The target was a spore coat protein from a Mollicutes bacterium.

Target sequence: MDKVPEMISSKDLDYLKDMLNWNLIANKKANHYLQHIQDEDVSSLITQVSQMHKKHYNMILNILQGGQNGQ

Starting minibinder sequence: NQLEILLILLDISYENIKKLQKLIDLLEEKIDNADDPDIEEILALEDLISGMAIAKARVKKLKAAIKIEKKIEKARKKGKGKHNN

Predicted complex (target, then binder):
Amino acid sequence: MDKVPEMISSKDLDYLKDMLNWNLIANKKANHYLQHIQDEDVSSLITQVSQMHKKHYNMILNILQGGQNGQ
Amino acid sequence: NQLEILLILLDISYENIKKLQKLIDLLEEKIDNADDPDIEEILALEDLISGMAIAKARVKKLKAAIKIEKKIEKARKKGKGKHNN
Repeated sequence: MDKVPEMISSKDLDYLKDMLNWNLIANKKANHYLQHIQDEDVSSLITQVSQMHKKHYNMILNILQGGQNGQ
Repeated sequence: NQLEILLILLDISYENIKKLQKLIDLLEEKIDNADDPDIEEILALEDLISGMAIAKARVKKLKAAIKIEKKIEKARKKGKGKHNN
């Protein structure tokens, strides 16, 4: 605790952790269904959902890392 | 900044609702019209409905947290209204 320069409140951290994990799991589930579903229209939308969850996972991860990537 | 984080998470939750609803609508129509629905499509639909419920619950929680955070920020600005500026 004393060694971590934390700028995020404990309640905000709970939101971030929960959403990070949920988006990771949702991305993995979407990718699973893409391996088993043949319908092109369904697969197209599942791909969009998979990409959305990956994007959201990365956005939340960036917030947790403090957005300090030097860019 | 806590307010910016909460607003980003709210935008994420709204995008989830929008995208999940499109897929839910397609799967419901396809499964309802199928003589022998694909079990993987049924399982996917169940997961999407659960994810939609989670996203909607997050919108409620985030909206409440945003209202509280706006009140806290307003109080901070009022306290900073000292004579030094």

The structures here were modeled rather than measured, so every effect on binding is a prediction.

## Positions 19 and 23

For the Lys19Arg + Leu23Arg mutant of the binder, predicted affinity fell relative to the starting design, our reference. Both swaps sat in helix 1. Arg19 kept lysine's contact with target Met52. Leu23 had rested against target Leu45 and Ile46, whereas Arg23 left Ile46, reached Val49 and hydrogen-bonded to Gln48. That bond may have been poor compensation for putting a charge on a greasy patch.

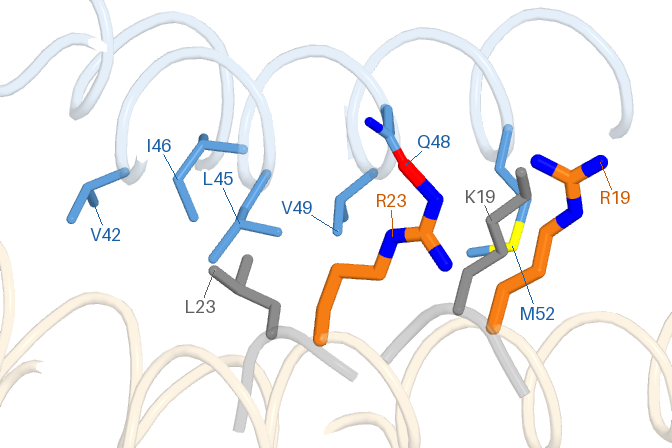
Leu23Arg and Lys19Arg near target Leu45, Ile46, Gln48 and Met52, with old side chains gray, new ones orange and target residues blue. Throughout, dashed lines are the polar contacts of just the one model drawn; the text goes by what most predictions agree on, which may be fewer bonds.

## Positions 5 and 30

In terms of binding, Ile5Phe + Lys30Asp presumably made the binder far inferior to the reference. The model could not place it reliably. In helix 1, Ile5 had touched target Leu16 and Ile63, and Lys30 had formed a salt bridge with target Asp39. Aspartate would turn that attraction into repulsion, though the bulky phenylalanine could also have contributed.

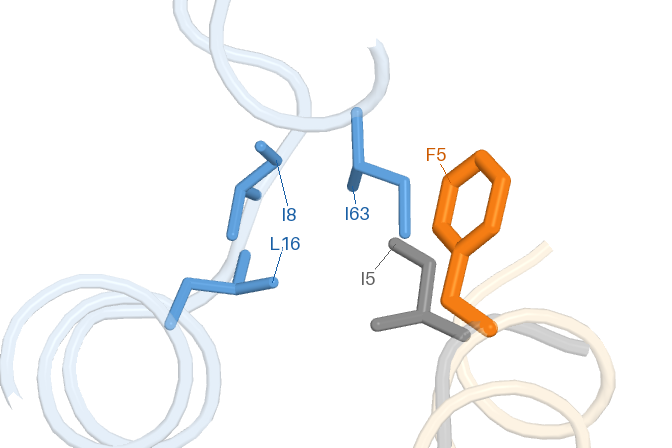
Ile5Phe, overlaid on the reference pose, near target Ile8, Leu16 and Ile63.

## Positions 2 and 47

Gln2Tyr + Asp47Met appeared highly detrimental to predicted binding. No trustworthy pose emerged. Gln2 had hydrogen-bonded to target Asp12, while Asp47, in helix 2, had paired with target Lys29 and hydrogen-bonded to target Tyr33. Methionine lacks the carboxylate behind those interactions, a plausible reason for the loss.

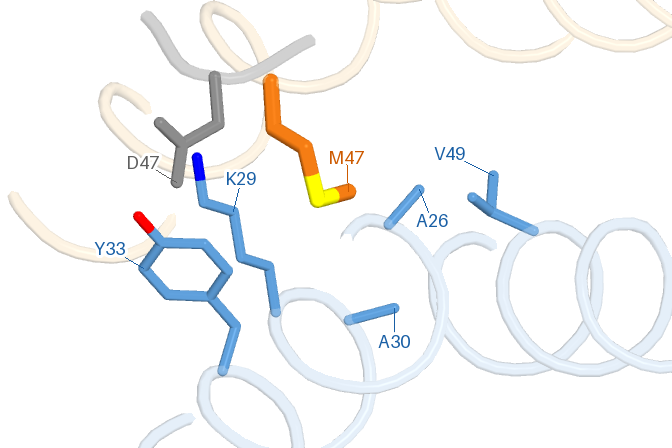
Asp47Met near target Lys29 and Tyr33.

## Positions 20, 23 and 26

With Leu20Ile + Leu23Gln + Leu26His, the modeled association seemed to deteriorate. Along helix 1, Ile20 gave up target Val49, Gln23 traded target Ile46 for Val49, and His26 kept target Leu45 but lost Asp41 and Val42. The leucines had probably covered this largely nonpolar stretch better.

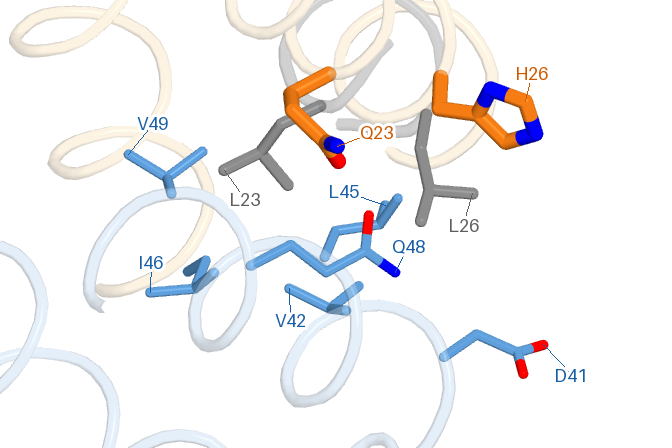
Leu23Gln and Leu26His facing target Val42, Leu45, Ile46 and Val49.

## Positions 12 and 13

Predicted binding strength for Ile12Tyr + Ser13Leu seemed lower than for the reference. Tyr12 retained target His56, Met59 and Ile60 but lost Met19, which Leu13 engaged along with Trp22. Elsewhere, binder Ile8, Ile54 and Arg58 lost contacts, so the larger side chains may have nudged the helices out of place.

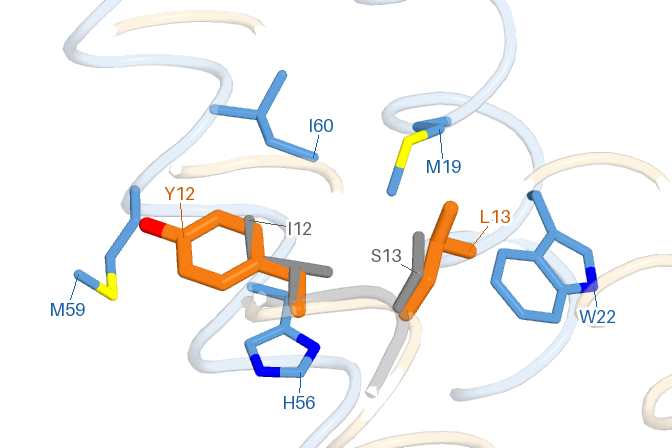
Ile12Tyr and Ser13Leu beside target Met19, Trp22, His56, Met59 and Ile60.

## Positions 2, 12 and 16

A note on Gln2Val + Ile12Leu + Asn16Thr: predicted binding went up sharply. This mutant became the reference. Val2 surrendered the hydrogen bond to target Asp12, and Leu12 held target His56, Met59 and Ile60 without Met19. Thr16, like asparagine, touched target Trp22 and Met52 and hydrogen-bonded to His56. These contacts did not explain the gain, and no single swap could be credited.

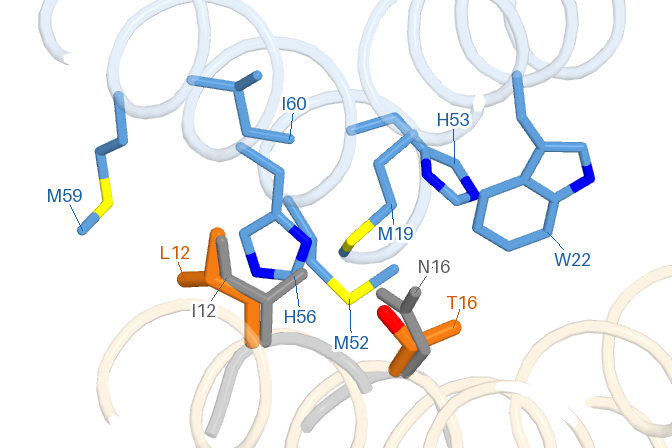
Ile12Leu and Asn16Thr near target Trp22, Met52, His56, Met59 and Ile60.

## Positions 15 and 30

For Glu15Trp + Lys30His, predicted affinity fell steeply relative to the reference. The binder's placement became uncertain. Glu15, in helix 1, had lain against target Met52, paired with Lys55 and hydrogen-bonded to His56. Tryptophan is uncharged and histidine mostly so, which likely removed both that salt bridge and the one from binder Lys30 to target Asp39.

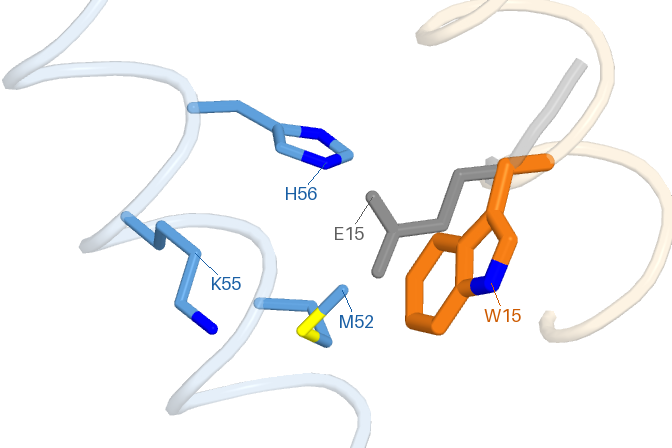
Glu15Trp near target Met52, Lys55 and His56.

## Positions 27 and 58

In terms of binding, Leu27Met + Arg58Val presumably left the binder inferior to the reference. Leu27 had touched target Val42, and Arg58, in helix 2, target Met19 and Trp22. The mutant docked differently, with Met27 grazing target Ile63 and Val58 against Val49 and Met52. The original residues may have helped fix the orientation.

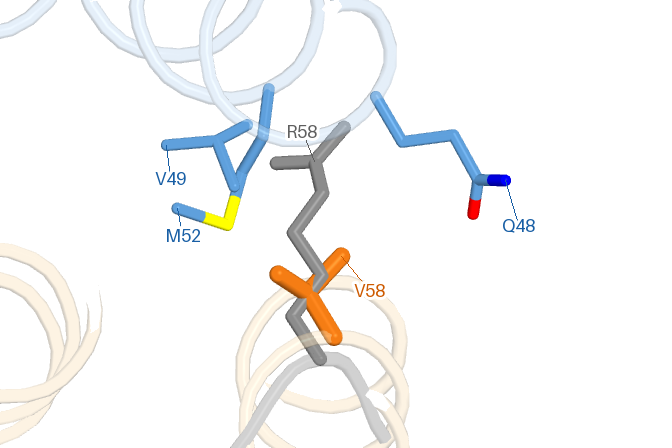
Arg58Val near target Gln48, Val49 and Met52, with the old binder overlaid on the new pose.

## Positions 22, 23 and 40

Lys22Ile + Leu23Asp + Glu40Leu appeared very damaging to predicted binding. Ile22 lost lysine's faint contact with target Leu45, and Asp23 kept Leu45 but lost Ile46. In helix 2, Leu40 retained target His36 but lost Ile37 and the hydrogen bond to His32. A carboxylate against nonpolar residues is costly to strip of water, making Asp23 a likely contributor.

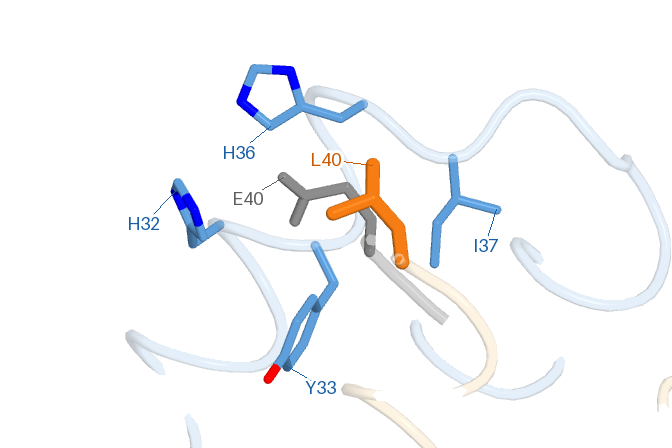
Glu40Leu beside target His32, His36 and Ile37.

## Positions 15, 30 and 76

With Glu15Thr + Lys30Arg + Arg76His, the modeled association seemed to deteriorate severely. No dependable pose was found. Arg76, in helix 2, had made no lasting target contact, and Arg30 preserved the charge facing target Asp39. Suspicion therefore fell mainly on the short, neutral Thr15, which could not form a salt bridge with target Lys55.

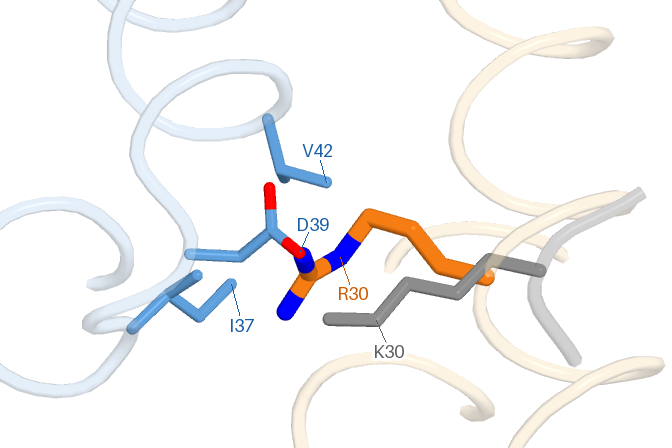
Lys30Arg, overlaid on the reference pose, near target Ile37, Asp39 and Val42.

## Positions 9 and 44

Predicted binding strength for Leu9Ile + Ala44Arg seemed far lower than for the reference. Leu9, in helix 1, had met target Leu16 and Met19, and Ala44, in helix 2, target Tyr33. The binder changed pose, bringing Ile9 to target Ile46 and Arg44 to Met59 and Ile63. Perhaps a long, charged side chain did not suit alanine's old site.

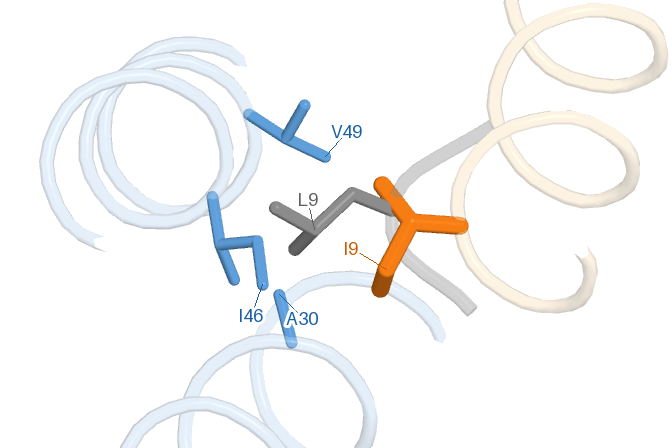
Leu9Ile near target Ala30, Ile46 and Val49, with the old binder overlaid on the new pose.

## Positions 44 and 61

A note on Ala44Leu + Lys61Ser: predicted binding went up. Both helix 2 swaps were carried into the new reference. Leu44 kept target Tyr33 and also reached Ile46, plausibly filling nonpolar space that alanine had left open. Ser61 hydrogen-bonded to target Tyr15, which lysine had simply leaned against. Either change could have helped.

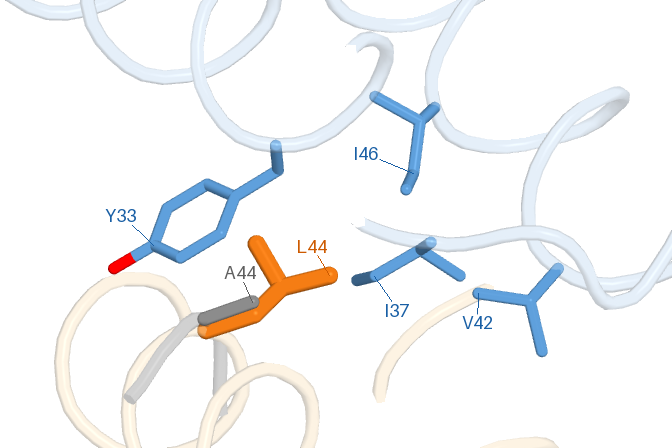
Ala44Leu among target Tyr33, Ile37, Val42 and Ile46.

## Positions 12, 23 and 41

For Leu12Met + Leu23Met + Glu41Asp, predicted affinity fell far below the reference. Both methionines kept the leucines' partners, while the shorter Asp41, in helix 2, only brushed target Ile37, where glutamate had made fuller contact. So small a change hardly explained the drop, although flexible methionines may cost more to hold in place.

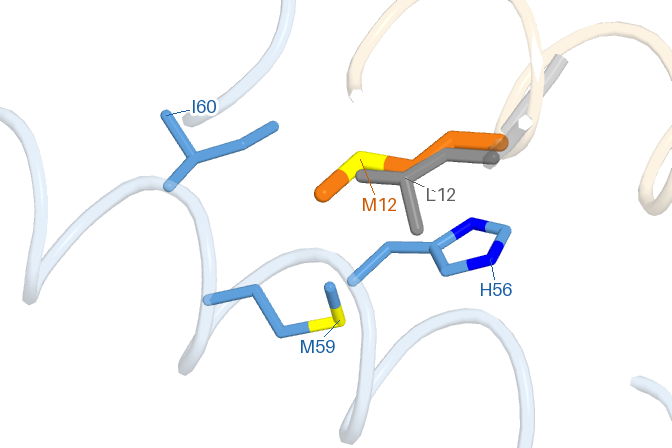
Leu12Met against target His56, Met59 and Ile60.

## Positions 12, 26 and 54

In terms of binding, Leu12Ile + Leu26Val + Ile54Thr presumably left the binder about on par with the reference, which we retained. Ile12 kept leucine's partners, Val26 held target Leu45 but lost Asp41 and Val42, and Thr54, in helix 2, still touched target Trp22. These sites seemed to tolerate modest changes, unless the effects canceled.

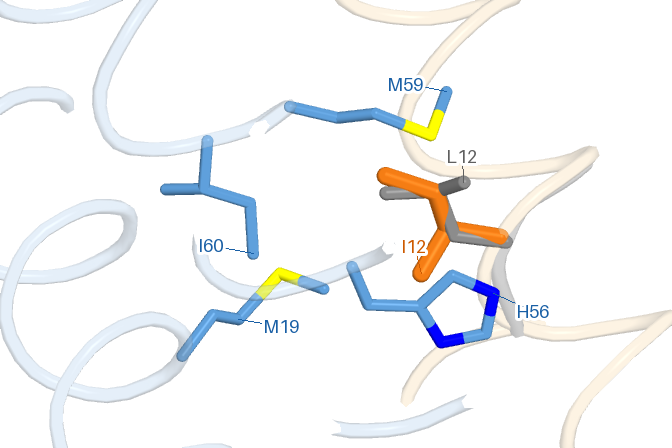
Leu12Ile near target Met19, His56, Met59 and Ile60.

## Positions 19 and 41

Lys19Tyr + Glu41Met appeared largely inconsequential for predicted binding. Tyr19 kept lysine's contacts with target Gln48 and Met52. Met41 retained target Ile37 and touched Asp39 without glutamate's like charge, while binder Lys30 gained a salt bridge to target Asp41. These seemingly helpful changes brought no clear gain, and neither swap was kept.

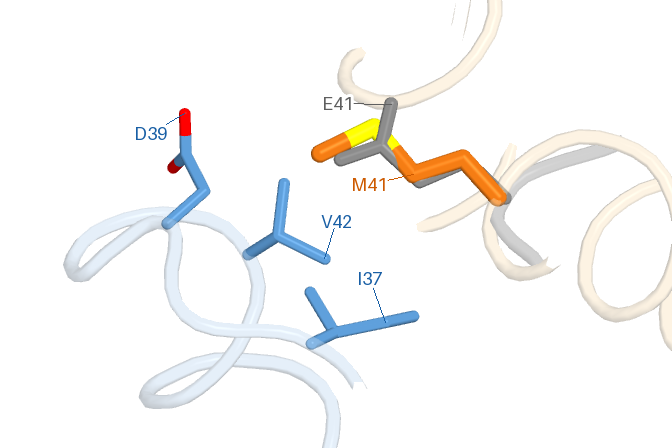
Glu41Met beside target Ile37, Asp39 and Val42.

## Positions 5, 15 and 51

With Ile5Asp + Glu15Asn + Gly51Tyr, the modeled association seemed to deteriorate greatly. Asp5 left target Ile8 and put a charge against Met59 and Ile63. Asn15 lost the bonds to target Lys55 and His56. In helix 2, Tyr51 reached target Lys29, where glycine had only skimmed Trp22. Lost polar pairing and a misplaced charge probably outweighed that new contact.

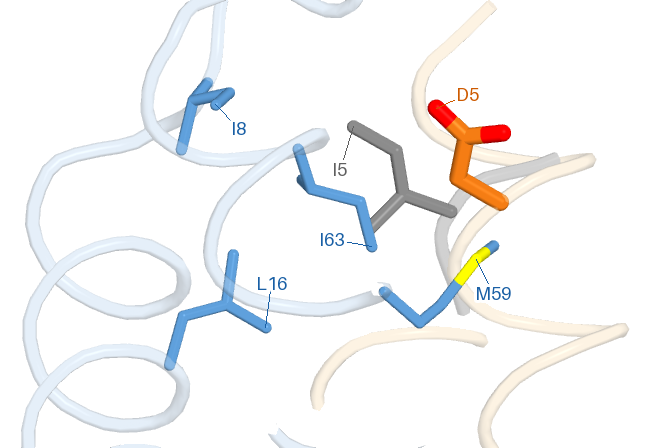
Ile5Asp near target Ile8, Leu16, Met59 and Ile63.

## What the predictions favored

The best design carried Gln2Val + Ile12Leu + Asn16Thr + Ala44Leu + Lys61Ser. It was predicted to bind far better than the start, with a confidently modeled interface.

Final sequence: NVLEILLILLDLSYETIKKLQKLIDLLEEKIDNADDPDIEEILLLEDLISGMAIAKARVKSLKAAIKIEKKIEKARKKGKGKHNN

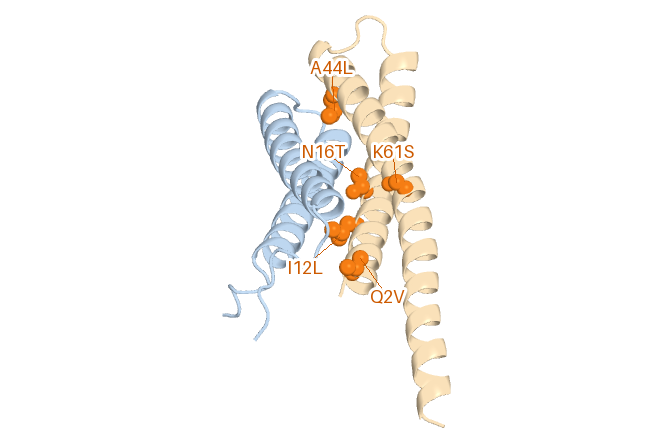
The final complex, with the target pale blue, the binder pale orange and the side chains that differ from the start as orange spheres.

The predictions favored a nonpolar strip along binder helix 1: Ile5 against target Ile63, Leu9 against Leu16 and Met19, leucine or isoleucine at 12 against Met59 and Ile60, and Leu23 against Leu45 and Ile46. On helix 2, they favored a design with Leu44 reaching target Tyr33 and Ile46.

Around that surface, they favored complementary charges: binder Glu15 with target Lys55, binder Lys30 with target Asp39, and binder Asp47 with target Lys29. Small hydroxyl side chains, Thr16 and Ser61, supplied hydrogen bonds to target His56 and Tyr15. Binder positions 19, 26, 41 and 54 allowed some variation.

Since swaps always came in groups, the warnings remain inferences. The predictions argued against charges at binder positions 5, 23 and 44, against tyrosine or methionine at 12, and especially against replacing Glu15 or Lys30, as every mutant that did so was predicted to bind far worse.